Mutating a nanobody against a bacterial pyrophosphokinase

The target is bacterial 2-amino-4-hydroxy-6-hydroxymethyldihydropteridine pyrophosphokinase.

Target sequence: MRVRTFVAIGSNAGDRHAHCAAARTMLDRLPETQVLRVSPLIETEPAEGAAGGPFLNGVAELTTALSPRELLDALRAVEAALGRPTRHPPGAARTIDLDILLYGDRVVREAGLDIPHPRMARRRFVLEPLVAIAPDARHPVLDASAADLLRGLDAAGAPPPGSDAS

Starting nanobody, numbered sequentially along the chain: EVQLVESGGGVVQPGGSLRLSCAASGFTVSDKDLSWVRQAPGKGPEWVSWINSKYGITFYADSVKGRFTISRDNSKNTLYLQMNSLRPEDTALYYCATDKVIRGRFGSSSQGTLVTVSS

The two are predicted to dock like this:
Amino acid sequence: MRVRTFVAIGSNAGDRHAHCAAARTMLDRLPETQVLRVSPLIETEPAEGAAGGPFLNGVAELTTALSPRELLDALRAVEAALGRPTRHPPGAARTIDLDILLYGDRVVREAGLDIPHPRMARRRFVLEPLVAIAPDARHPVLDASAADLLRGLDAAGAPPPGSDAS
Amino acid sequence: EVQLVESGGGVVQPGGSLRLSCAASGFTVSDKDLSWVRQAPGKGPEWVSWINSKYGITFYADSVKGRFTISRDNSKNTLYLQMNSLRPEDTALYYCATDKVIRGRFGSSSQGTLVTVSS
Repeated sequence: MRVRTFVAIGSNAGDRHAHCAAARTMLDRLPETQVLRVSPLIETEPAEGAAGGPFLNGVAELTTALSPRELLDALRAVEAALGRPTRHPPGAARTIDLDILLYGDRVVREAGLDIPHPRMARRRFVLEPLVAIAPDARHPVLDASAADLLRGLDAAGAPPPGSDAS
Repeated sequence: EVQLVESGGGVVQPGGSLRLSCAASGFTVSDKDLSWVRQAPGKGPEWVSWINSKYGITFYADSVKGRFTISRDNSKNTLYLQMNSLRPEDTALYYCATDKVIRGRFGSSSQGTLVTVSS
């Protein structure tokens, strides 16, 4: 049975649009897997201490019959193929990052595999693109939609315009 | 005409090994993503392993990871599945397939190659 799945895509090195497009193509060619859509890519500043230029971030919606572990292995293989280099100057940027955000309504806690992604609810650069394609996507642990999570992040993290929180 | 012909199956004891072959004609094995798929008696098909055409990357179903290895030999236009540490639950008809829609399985069934693991 194919499961509705969301994967975060990020790149801050080289031709970032080309790397994200190549990742989409590779994801769509995986066995038992189909890319349904990819969000618009948004540009964000790198995390504190990260090298490279600004990130492009997006979210891909998939259907897959791969298990969560099989999907993770596939994502790591795609990252390796697209040039997660084995040698870098110190602080080198990332060609492509792929992370599982949600896998249906499953909750998975295994070594190296956490679903829902443990930090997705705190990351605007994940929630914005996710909401752009699937505002109704449900976080099974927080029991909230992606839209609710983004709204909650806005309320918690920013002074309101005109002093009322939106 | 695109054809895939499997061979190398047989009867083997638990813990044994076999190497399956998939001879391709009508296309070059390095030009297509390829899979091994198996079907146990009374069960639906199960994807086993995959190799990507462009980058040659591989990965495996959880049930076979660490025991099976997919590879290809472009000079012989052949895909392989090395199966080690075989278990009774690996008993199945094995066949190779492109990762795309498999057309033409309409009763001219790819015969596949039967692997039986029994003591």

All structures and binding outcomes described here are computed predictions, not measurements.

The first variant is Tyr55Phe, at a nanobody tyrosine that rests against the target's Met26, Ala81 and Leu82. Predicted binding goes down sharply, and the nanobody can no longer be placed reliably. Only the hydroxyl is gone, so it seems to matter, although the packing contacts don't tell us why.

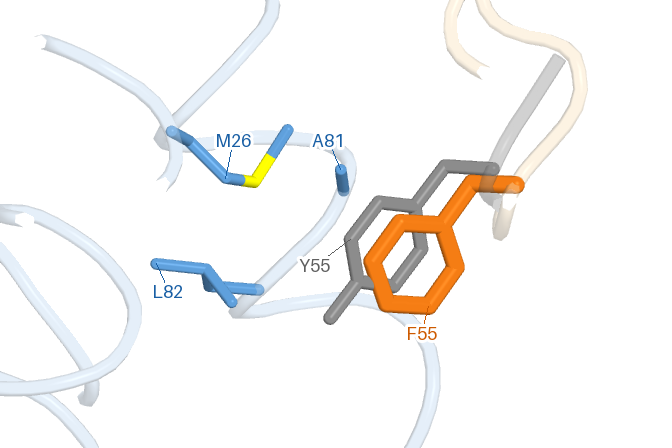
Tyr55Phe, with the old side chain in gray, the new one in orange, and target residues Met26, Ala81 and Leu82 in blue. In every panel, a dashed line is a polar contact in that particular model; the text goes by what most predictions agree on, which may be fewer bonds.

Asp33Asn neutralizes a binder residue that forms a salt bridge with target Arg29. The expectation is that it greatly weakens binding. No dependable pose emerges, and since asparagine is about the size of aspartate, the missing charge is the likely cause.

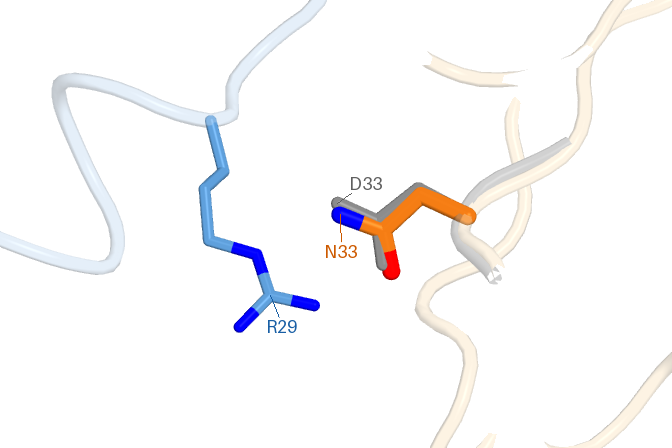
Asp33Asn laid onto the baseline pose, beside target Arg29.

Trp50Ile replaces an indole that lies on the target's Leu30 and Pro31. If it is introduced, the predicted verdict is severely impaired binding, with no settled placement. Isoleucine is still hydrophobic, but probably cannot cover this loop as a broad, flat ring does.

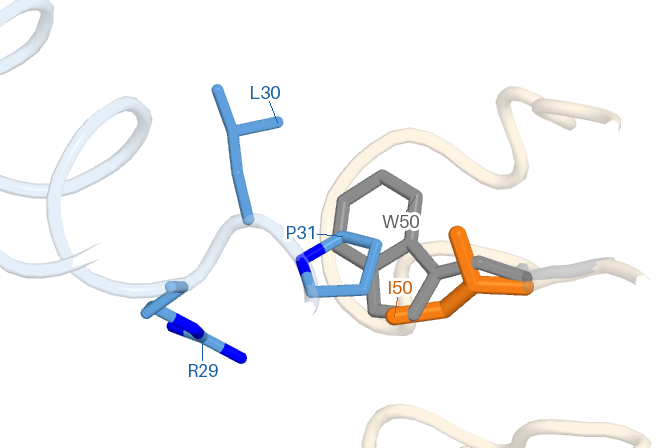
Trp50Ile laid onto the baseline pose, with target Arg29, Leu30 and Pro31.

Asn52Ile puts a hydrocarbon side chain where the binder's asparagine touches target Met26. Computed binding falls steeply, and the pose becomes uncertain. Isoleucine ought to suit a methionine neighbor, so the trouble may be its branched shape or the loss of an amide that supports the binder's loop.

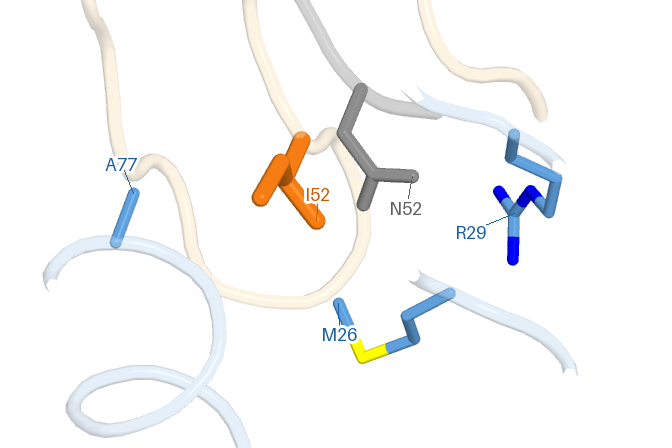
Asn52Ile near target Met26, Arg29 and Ala77.

Tyr55Leu returns to the tyrosine on target Met26, Ala81 and Leu82, this time removing the ring. The prediction is much weaker binding, without a trustworthy complex to inspect. Taken with the phenylalanine result, this suggests that hydrophobicity alone is not enough here.

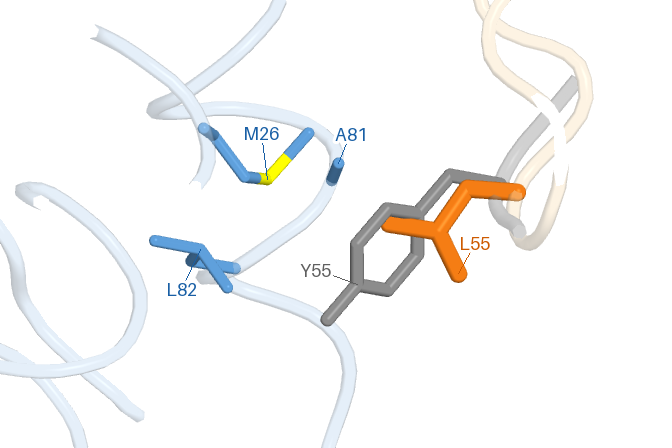
Tyr55Leu with target Met26, Ala81 and Leu82.

Asp99Ile changes a binder aspartate that has no consistent contact with the target. With it in place, modelled binding suffers badly and the docking is unresolved. The contacts don't explain this; perhaps the aspartate helps shape the nanobody's third binding loop.

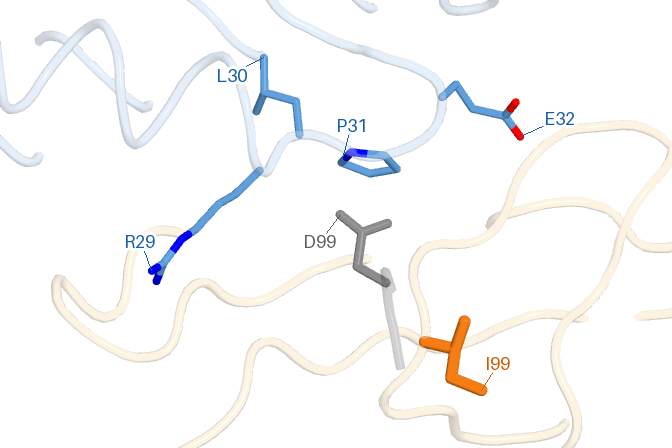
Asp99Ile and the target stretch from Arg29 to Glu32.

Trp50Tyr offers target Leu30 and Pro31 a smaller aromatic ring in place of the indole. Predicted binding drops far below the baseline, again with no reliable pose. Aromatic character apparently does not suffice, and the size or shape of tryptophan may be what counts.

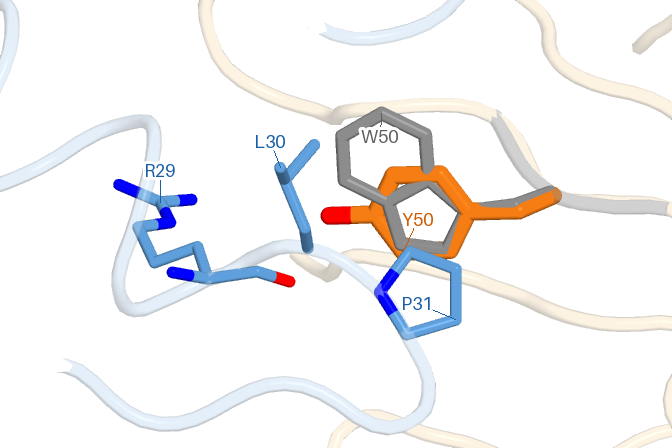
Trp50Tyr laid onto the baseline pose, with target Arg29, Leu30 and Pro31.

Ile57Thr alters a binder side chain nestled among the target's helical residues Met26, Ala77, Val78 and Ala81. It is expected to weaken binding greatly, and no clear arrangement survives. A smaller side chain bearing a hydroxyl is presumably a poor match for this nonpolar patch.

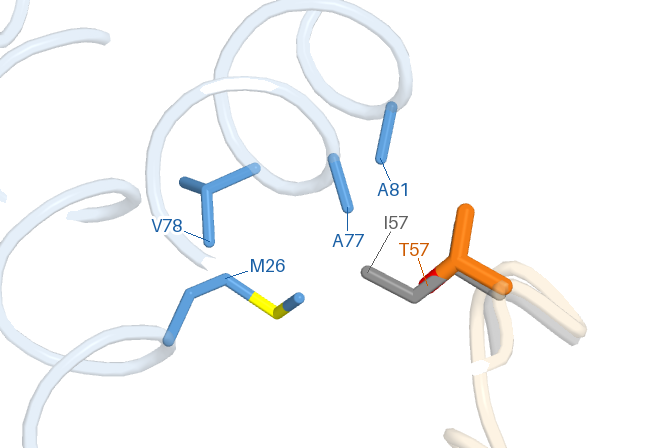
Ile57Thr laid onto the baseline pose, among target Met26, Ala77, Val78 and Ala81.

Lys54Glu, still made on the starting design, reverses the charge of a lysine with no regular target partner. Once it is introduced, the predicted verdict is improved binding. Glu54 forms a salt bridge to target Arg29, which the binder's Asp33 and Ser53 already engage. The gain plausibly comes from exchanging a like charge near that arginine for an opposite one. This variant becomes the baseline.

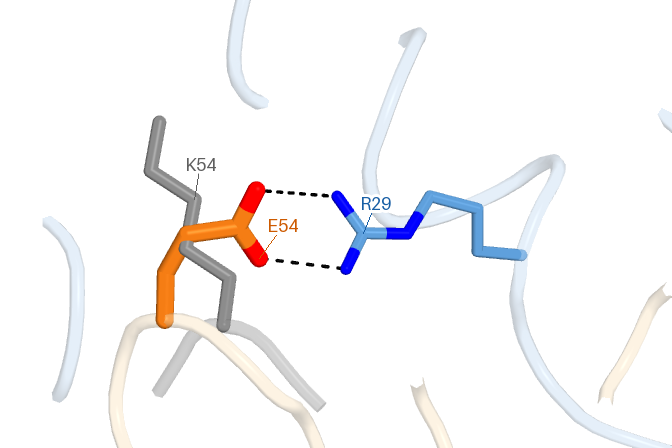
Lys54Glu beside target Arg29.

Phe59Leu trims a binder ring that contacts target Leu30, Pro31, Leu66 and Ala74. Predicted binding goes up by a large margin. Leucine touches only Pro31 and Ala74, but elsewhere the binder's Lys100 gains a salt bridge to target Asp28 and a hydrogen bond to its backbone. The smaller side chain may let the nanobody settle into a better overall fit. The baseline now carries Lys54Glu/Phe59Leu.

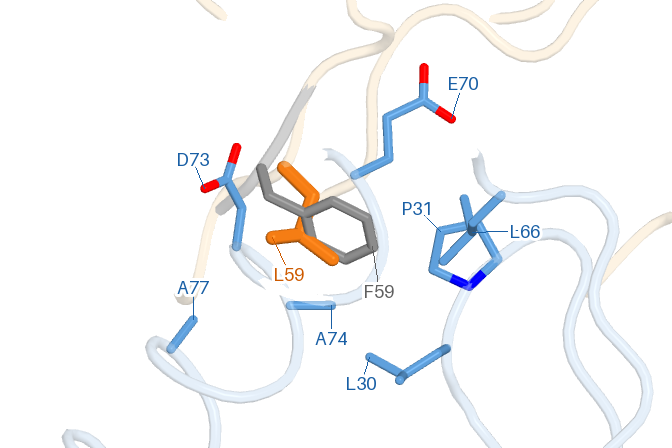
Phe59Leu with target residues including Leu30, Pro31, Leu66 and Ala74.

Lys100Asn shortens that lysine, which in the baseline pairs with target Asp28 and hydrogen-bonds to the backbones of both Asp28 and Thr33. The prediction is that it weakens binding. Asparagine merely grazes the target loop from Leu30 to Thr33, probably lacking the reach and charge to replace those interactions.

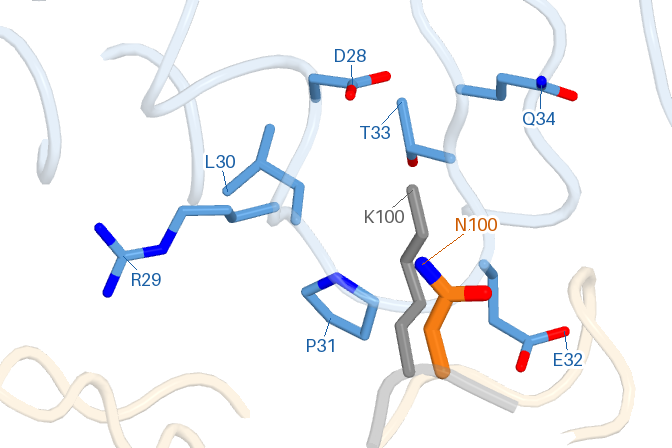
Lys100Asn and the target stretch from Asp28 to Gln34.

Asp33Ser removes one of the two binder carboxylates now paired with target Arg29. If it goes in, predicted binding is impaired. Serine makes no lasting contact, and two hydrogen bonds also disappear, from binder Ser53 to Arg29 and from binder Lys100 to the target's Thr33 backbone. Asp33 thus seems to help align the surrounding polar contacts. The loss is milder than with asparagine, but the baselines differ, so we cannot call serine the better substitute.

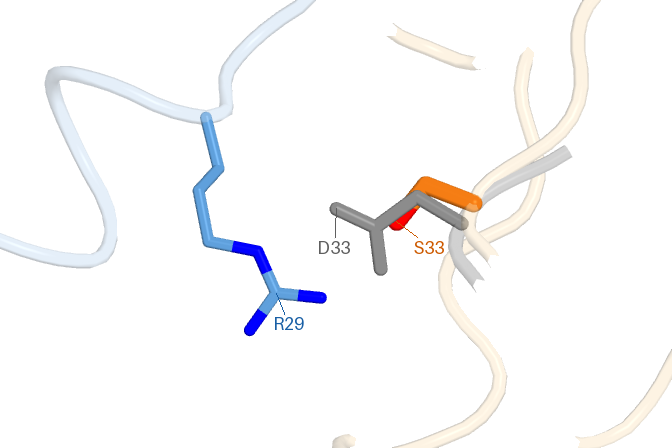
Asp33Ser beside target Arg29.

Trp50Arg puts a long, charged side chain where the indole covers target Leu30 and Pro31. Computed binding goes down heavily, and the complex has no convincing geometry. A positive charge near target Arg29 may be unwelcome, but loss of the indole is the simpler explanation, as it also fits isoleucine and tyrosine.

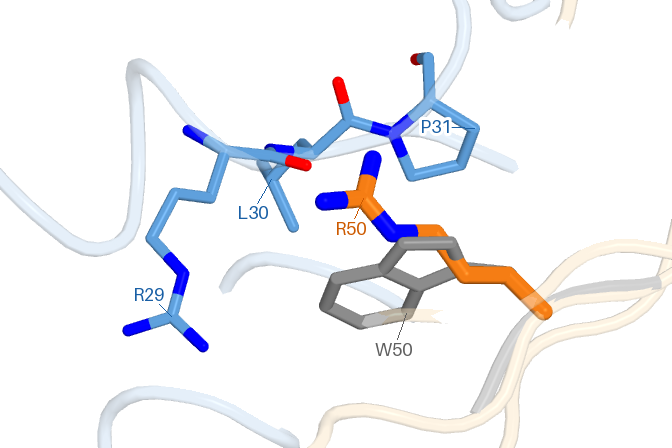
Trp50Arg laid onto the baseline pose, with target Arg29, Leu30 and Pro31.

Leu59Gly deletes the binder side chain sitting against target Pro31 and Ala74. Binding is expected to be much weaker. Glycine has no steady hold on the target, and a contact gained between binder Ile57 and target Val78 does not compensate. Smaller is therefore not always better here: the space apparently needs filling, and leucine seems to fit it better than phenylalanine.

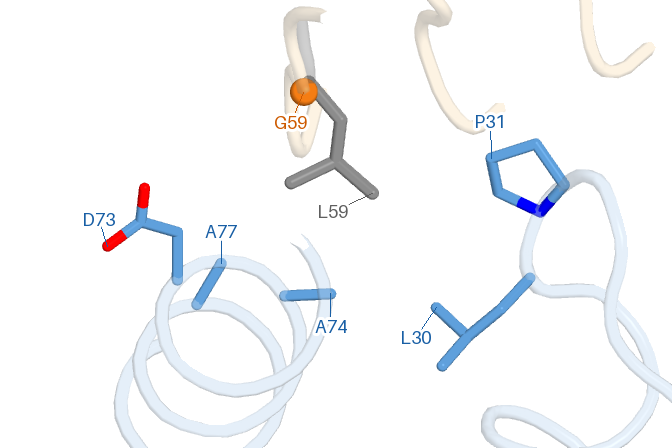
Leu59Gly with target Leu30, Pro31, Asp73, Ala74 and Ala77.

Ile102Leu swaps isomers at a binder position with no persistent target contact. With this mutation, the predicted verdict is essentially no change in binding. Leucine finds no steady partner either; meanwhile binder Asn52 picks up a contact with target Met26, and binder Lys100 loses its salt bridge to Asp28. These shifts may offset each other or simply be minor, and the baseline keeps isoleucine.

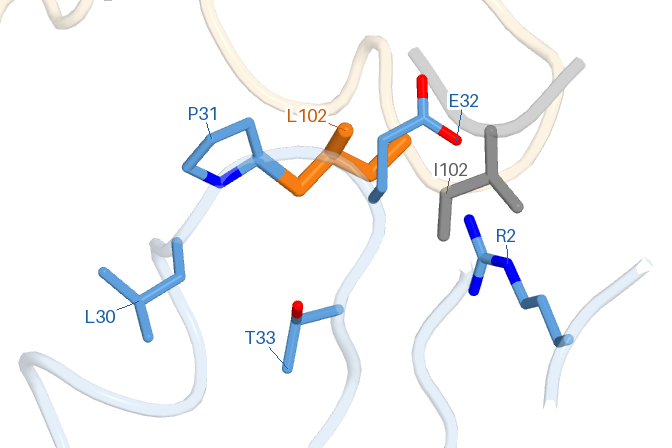
Ile102Leu with target Arg2 and the stretch from Leu30 to Thr33.

The best design overall is Lys54Glu/Phe59Leu, predicted to bind far better than the starting nanobody and with a confidently modelled interface.

Final sequence: EVQLVESGGGVVQPGGSLRLSCAASGFTVSDKDLSWVRQAPGKGPEWVSWINSEYGITLYADSVKGRFTISRDNSKNTLYLQMNSLRPEDTALYYCATDKVIRGRFGSSSQGTLVTVSS

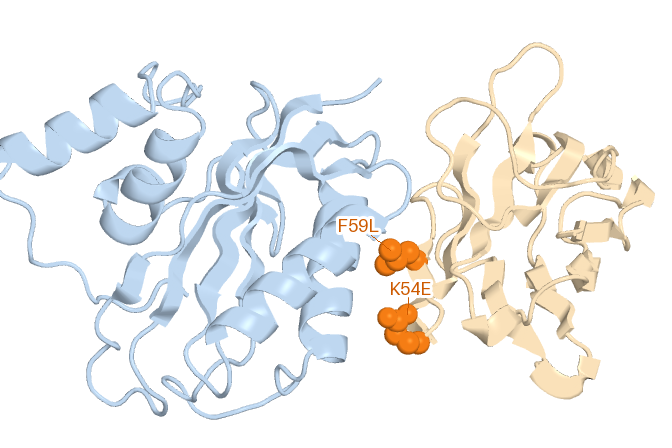
The final complex, with the target in pale blue, the nanobody in pale orange, and the Lys54Glu/Phe59Leu side chains as orange spheres.

For this target, the predictions favor a binder that surrounds Arg29 with acidic and hydrogen-bonding groups, here Asp33, Glu54 and Ser53. They also favor a long, positive side chain at binder position 100, reaching target Asp28 and the Thr33 backbone. Around target Pro31, they prefer tryptophan at position 50 and a medium-sized hydrophobe, leucine, at 59. On the helical patch of Met26, Ala77, Ala81 and Leu82, they prefer tyrosine at 55 and nonpolar isoleucine at 57. The binder's Trp47 against Pro31 and Leu66, Asp62 against Ser67 and Glu70, and Lys65 paired with Asp73 round out the interface, though no variant tests them.

On the same predictions, the things to avoid are neutralizing Asp33, shortening Lys100, replacing the rings of Trp50 or Tyr55 even conservatively, making position 57 small and polar, and emptying position 59. Isoleucine is also disfavored in place of Asn52 or Asp99, so a residue with little direct contact is not necessarily free to change.